Researcher: The surface this nanobody covers is a mostly helical patch, with adjoining loops, on barrier-to-autointegration factor from Bdelloidea.

The target is: MSSTTSQKFRDFTSEPLKDKQLNEVPGLGPKLASNLEQSGITKAYELLGIYLTLLKNKEYFELWIRDNAGANRHQAKQCADSIDAFCSQFL

The starting binder is: QVQLQESGGGLVQAGGSLRLSCAASGSLSSSSGKGWYRQAPGKQRELVAVIYYNFTFYADSVKGRFTISRDNAKNTVYLQMDSLRPEDTAVYYCNAIDFEEILEPYWGQGTQVTVSS

Computed backbone of the complex, before any changes:
């Protein structure tokens, strides 16, 4: 029925935005973005894709980013909140 | 519409291995996310592993013992379970989200894994 979220995801991945760097994601500071890049996550869409695959479970996303980027608990929560807020803007 | 079917469950002794398969009966895009969850009697369903392109995530309880993988040509996702323990006993469910169609997960019916000591 509703295809709004799917269309927004297709737009995100089919436009120059798919080349957007991590530091262009709202709420991601330069230090956290650098940590994610060291873990191999270089694009904003990759981070969003991981969150959606985790079924928008903020706790699992927080654990993932702590394990993969060395985020502390505060940084992990900030990143999860930012990604979740980004998802909510498409609703 | 997509239907998911798990297979490969069964009874195995502790320390043994099993490989679960989850085949989709419909078309899923290459951008779909897939995962495995499990539910033991009297417990809540918990995440085991997920895969999206080359990115994976594993629950701490299974890291180093379980491996998620996919075969896009067969439209199938796998869970290789090694060094099985009695606490891995559960019904295992696969899921998939197809970002090209609908952002709603599809779930399989589950397959029983029983690990005896």

Modeller: Every structure here is computed, and every verdict on binding is a prediction from a modelled interface, not a measurement. Numbering runs sequentially along each chain, without an antibody scheme. Each candidate is compared with the baseline, the best design so far.

Researcher: What does K34E do in CDR1?

Modeller: Predicted affinity rises, making this the baseline. Lys34 only grazes target Thr53 and Glu34 has no lasting contact, so the benefit may be indirect. Elsewhere, binder Tyr52 gains a hydrogen bond to target Glu46, and CDR3 adds packing.

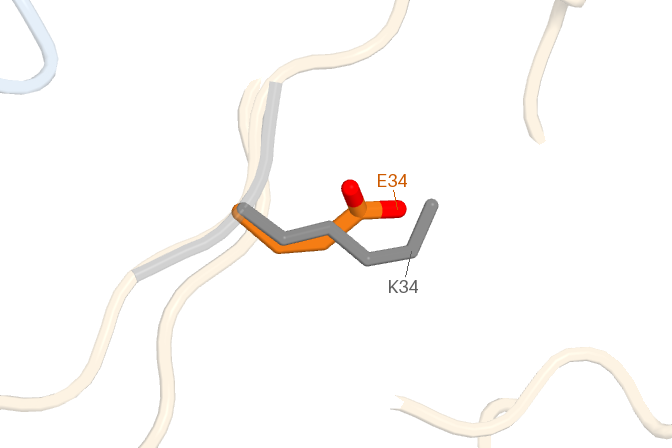
K34E, with the old binder overlaid on the new pose, the old side chain gray and the new orange; target residues, otherwise blue, are too distant to appear. Each close-up shows one of several predicted models, with close polar atoms joined by dashes; the text goes by what most predictions agree on, which may be fewer bonds.

Researcher: How about Y53K and F57L in CDR2, with I97V in CDR3?

Modeller: They are predicted to boost binding and are kept. Tyr53 rests against target Gly40; Lys53 hydrogen-bonds to that backbone and forms a salt bridge with target Glu46. Leu57 keeps target Tyr60, Leu63 and Trp64 but loses Leu54, while Val97 preserves its predecessor's contacts. Charge pairing plausibly helps, but the pose shifts and no mutation is isolated.

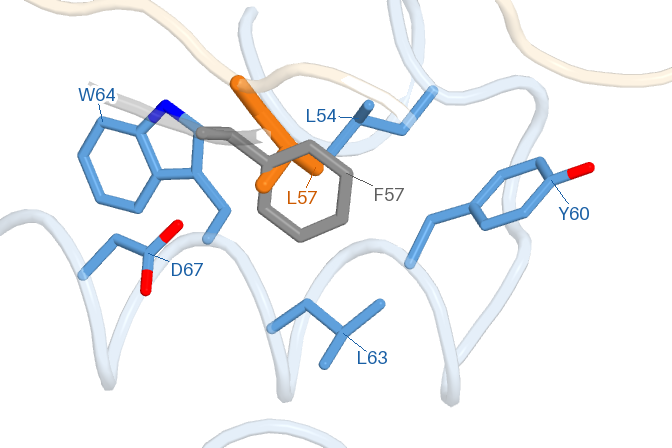
F57L beside target Leu54, Tyr60, Leu63 and Trp64.

Researcher: And G35S in CDR1, with N95D and E101Y in CDR3?

Modeller: Predicted affinity falls, so the baseline stays. Asp95 lacks the amide donor of Asn95 and loses its hydrogen bond to the target's Thr53 backbone, a possible cause. Binder positions 35 and 101 make little or no contact either way.

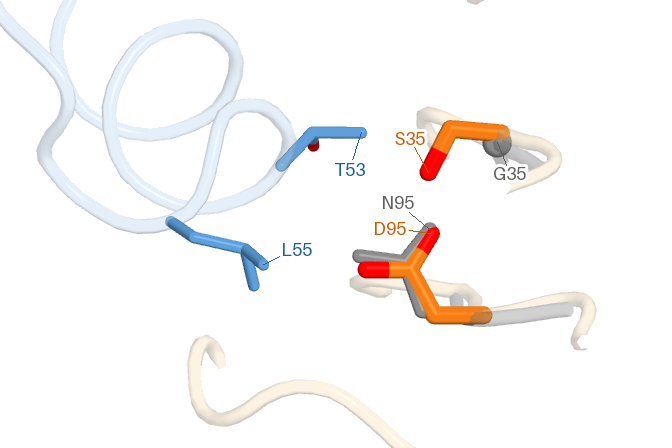
N95D and G35S with target Thr53 and Leu55.

Researcher: What about G35T, with V97Q and F99K in CDR3?

Modeller: This candidate is a far poorer predicted binder. Phe99 lies against target Tyr45, Glu46, Gly49 and Ile50, whereas Lys99 finds no stable partner. Thr35 and Gln97 both contact target Thr53, but binder Asn95 loses its bond there. Removing the ring may matter most.

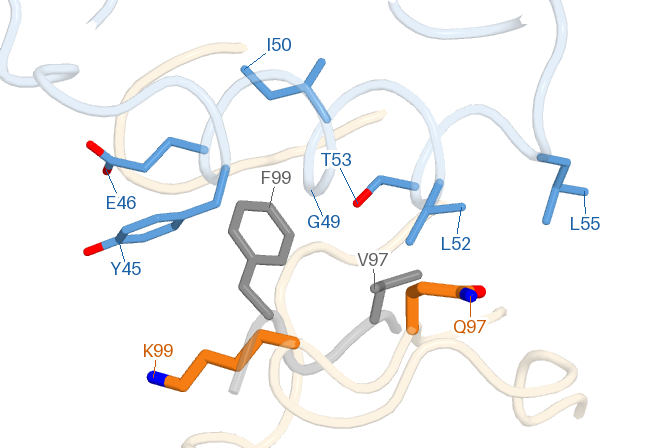
F99K and V97Q with target Tyr45, Gly49, Ile50 and Thr53.

Researcher: Back in CDR1, what does E34M do?

Modeller: It is predicted to be harmless, without a gain, and is not adopted. Either side chain merely brushes target Thr53, suggesting the negative charge is dispensable.

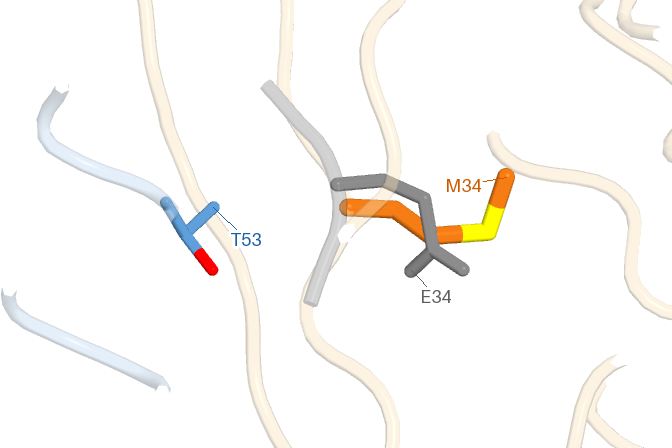
E34M beside target Thr53.

Researcher: Suppose E34M comes with N54V and F55N in CDR2?

Modeller: Predicted affinity rises, and all three enter the baseline. Val54 meets target Ser39, where Asn54 has no lasting contact. Replacing Phe55 with Asn gives up target Ile41, keeps Trp64 and Asn68, and adds hydrogen bonds to Ser39 and Asn68. Since E34M alone is neutral, the CDR2 pair probably helps, with an amide suiting this polar edge.

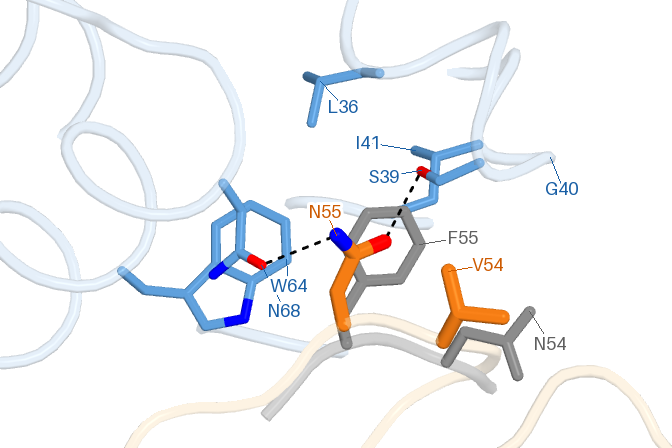
F55N and N54V with target Ser39, Ile41, Trp64 and Asn68.

Researcher: How do Y52L in CDR2 and I102V and L103N in CDR3 fare?

Modeller: They are predicted to diminish binding and are dropped. Tyr52 contacts target Ile41 and Ile50 and hydrogen-bonds to Glu46. In a shifted pose, Leu52 finds hydrophobic partners but cannot make that bond, which may be costly. Val102 picks up target Leu48, while Asn103 stays peripheral.

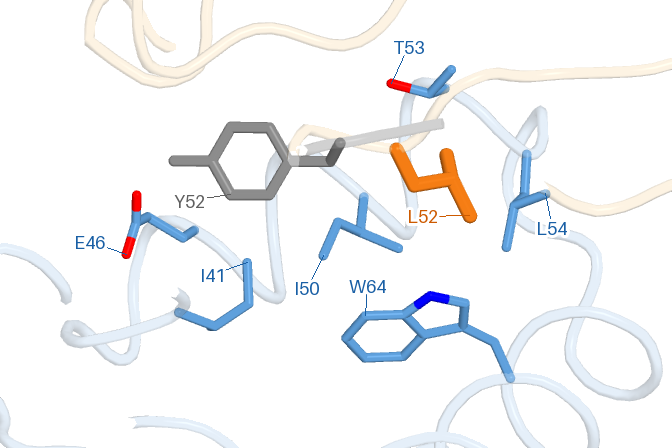
Y52L among target Ile41, Glu46, Ile50 and Trp64.

Researcher: And N55D in CDR2, with N95L and P105I in CDR3?

Modeller: Predicted affinity holds about level, and the baseline stands. Asp55 keeps the hydrogen bond to target Ser39 but not Asn68. Leu95 trades its backbone bond for packing against target Thr53 and Leu55, and Ile105 remains marginal. Gains and losses may cancel.

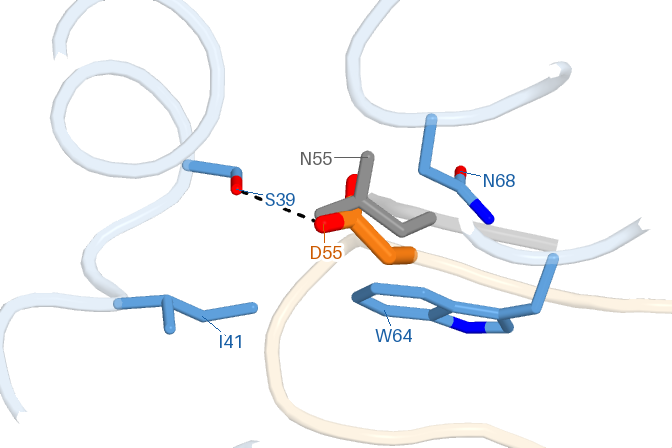
N55D with target Ser39, Trp64 and Asn68.

Researcher: What does L57I do alone in CDR2?

Modeller: It is predicted to be harmful, so Leu57 stays. Ile57 still reaches target Leu63 and Trp64 but loses Tyr60. Branching nearer the backbone apparently fits this hydrophobic patch less well.

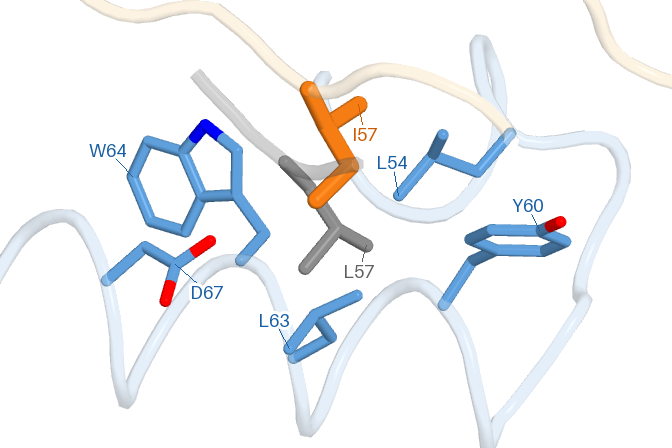
L57I with target Tyr60, Leu63 and Trp64.

Researcher: What about T56Y and L57W there, plus I102W in CDR3?

Modeller: Predicted affinity falls sharply. Trp57 retains the leucine's partners and adds a hydrogen bond to target Asp67, while Trp102 gains target Tyr45 and Leu48. However, the backbone bond from binder Thr56 to target Asn68 disappears. The contacts alone do not explain so large a fall.

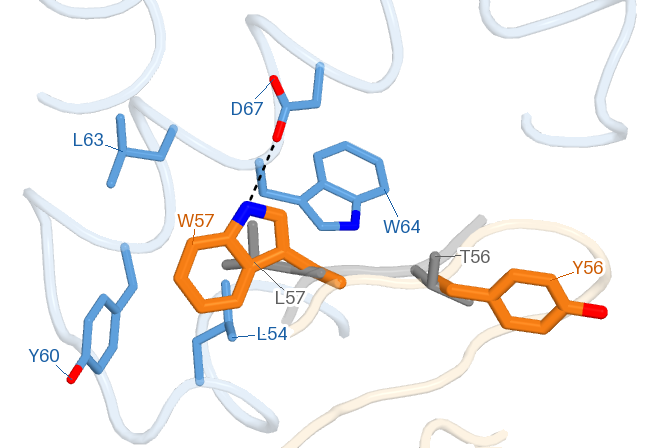
L57W and T56Y with target Tyr60, Trp64 and Asp67.

Researcher: And Y52N in CDR2, with N95Y and F99W in CDR3?

Modeller: The result is a much poorer predicted binder. Asn52 only skims target Ile50, giving up the tyrosine's packing and hydrogen bond. Tyr95 still bonds to the target's Thr53 backbone, and Trp99 exchanges target Glu46 and Ile50 for Phe9 and Leu52. Losing Tyr52 is a plausible cause, though not isolated.

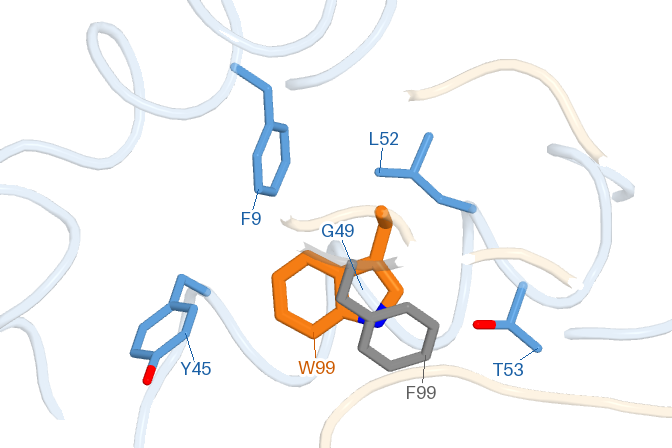
F99W, with the old binder overlaid on the new pose, near target Phe9, Tyr45, Gly49 and Leu52.

Researcher: What happens with Y52T by itself?

Modeller: It is predicted to diminish binding greatly. Thr52 keeps target Ile50 but loses Ile41 and Glu46. Its hydroxyl presumably cannot reach the carboxylate, whereas tyrosine supplies both reach and a broad packing surface.

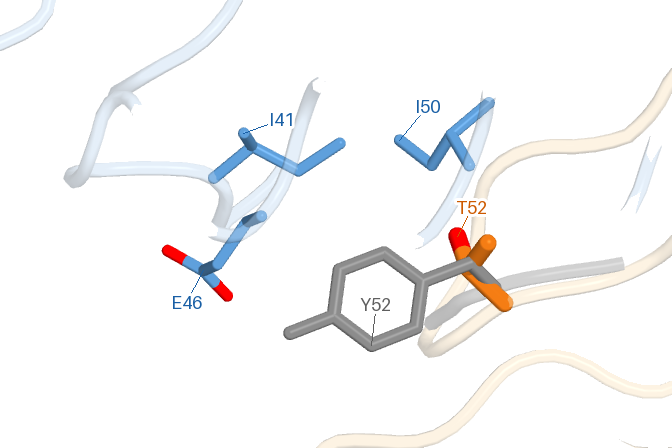
Y52T with target Ile41, Glu46 and Ile50.

Researcher: How about G33K in CDR1, with K53S and N55K in CDR2?

Modeller: Predicted affinity falls steeply. The mutations replace side chains that bond to target Gly40, Glu46, Ser39 and Asn68 in the baseline. This candidate's placement is too uncertain to describe new contacts or assign a cause.

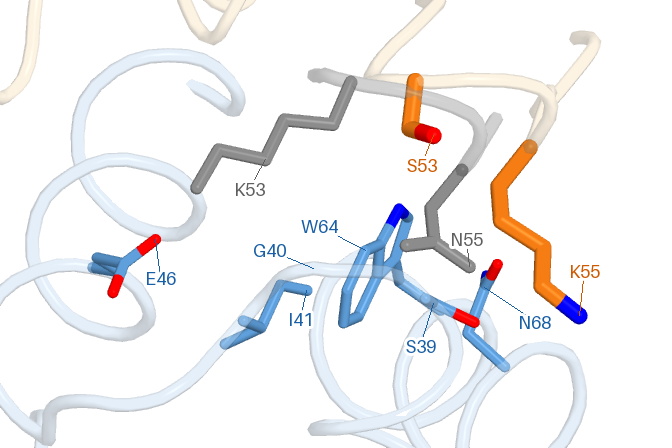
N55K and K53S with target Ser39, Gly40, Glu46 and Asn68.

Researcher: What does I102Y do in CDR3?

Modeller: Predicted binding is essentially unchanged, so Ile102 stays. The isoleucine has no stable partner; tyrosine reaches target Phe9, but that contact seems to add little.

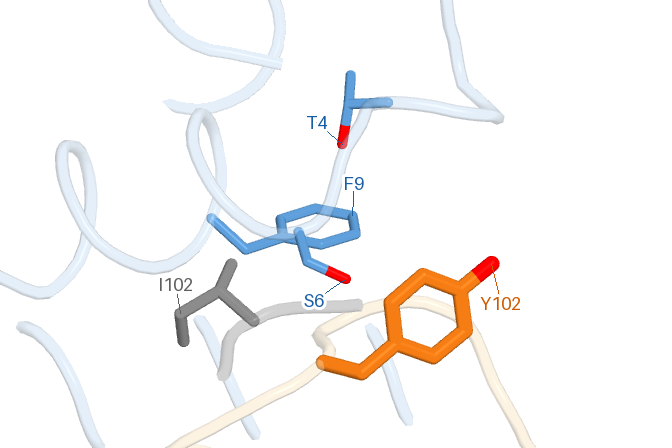
I102Y, with the old binder overlaid on the new pose, near target Thr4, Ser6 and Phe9.

Researcher: And V54A in CDR2?

Modeller: It is predicted to be neutral and is not kept. Alanine gives up most of valine's contact with target Ser39, suggesting that this packing contributes little.

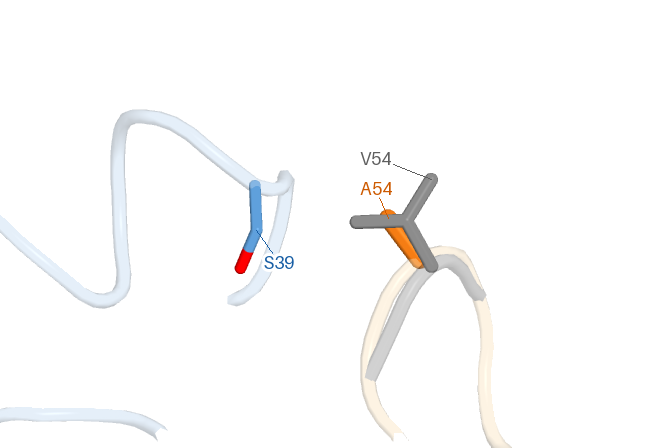
V54A beside target Ser39.

Researcher: What about S31M, V50E and L103V, one in each CDR?

Modeller: Together they are predicted to be very harmful. Val50 sits against target Thr53 and Leu54; in a shifted pose, Glu50 instead contacts target Tyr60 and bonds to its backbone. Positions 31 and 103 lose only faint contacts. A charge probably suits valine's largely nonpolar site poorly, though the other mutations may contribute.

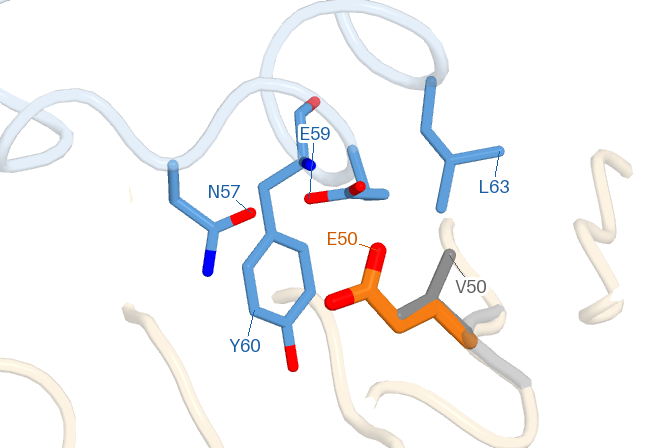
V50E, with the old binder overlaid on the new pose, near target Asn57, Glu59, Tyr60 and Leu63.

Researcher: Which design is best overall?

Modeller: The one carrying K34M, Y53K, N54V, F55N, F57L and I97V, a far better predicted binder than the start, with a confidently modelled interface.

Its sequence is: QVQLQESGGGLVQAGGSLRLSCAASGSLSSSSGMGWYRQAPGKQRELVAVIYKVNTLYADSVKGRFTISRDNAKNTVYLQMDSLRPEDTAVYYCNAVDFEEILEPYWGQGTQVTVSS

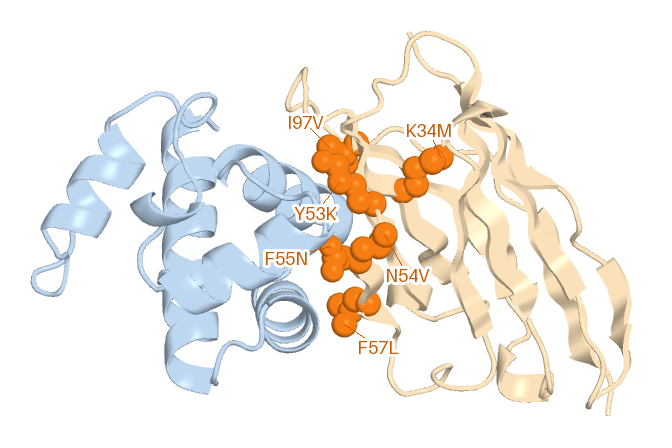
The final complex, with the target pale blue, the binder pale orange and side chains changed from the start as orange spheres.

Researcher: So what does this target want from a binder?

Modeller: In CDR2, the predictions favor Tyr52, packing while bonding to target Glu46, and Leu57 against target Tyr60, Leu63 and Trp64. Single mutations support both. Combined mutations suggest a positive Lys53 near target Glu46, a small polar residue at 55 near target Ser39 and Asn68, and keeping Thr56.

Along the target helix from Tyr45 to Leu54, they favor the binder's compact hydrophobic Val50 and Val97 and aromatic Phe99, with framework Tyr37, Leu47 and Trp107 covering the adjoining surface. Binder positions 34, 54 and 102 tolerate some variation. The predictions argue against shrinking Tyr52, against isoleucine at 57 and, less certainly, against charge at 50 or 99 or bulky aromatics at 56 and 57 together.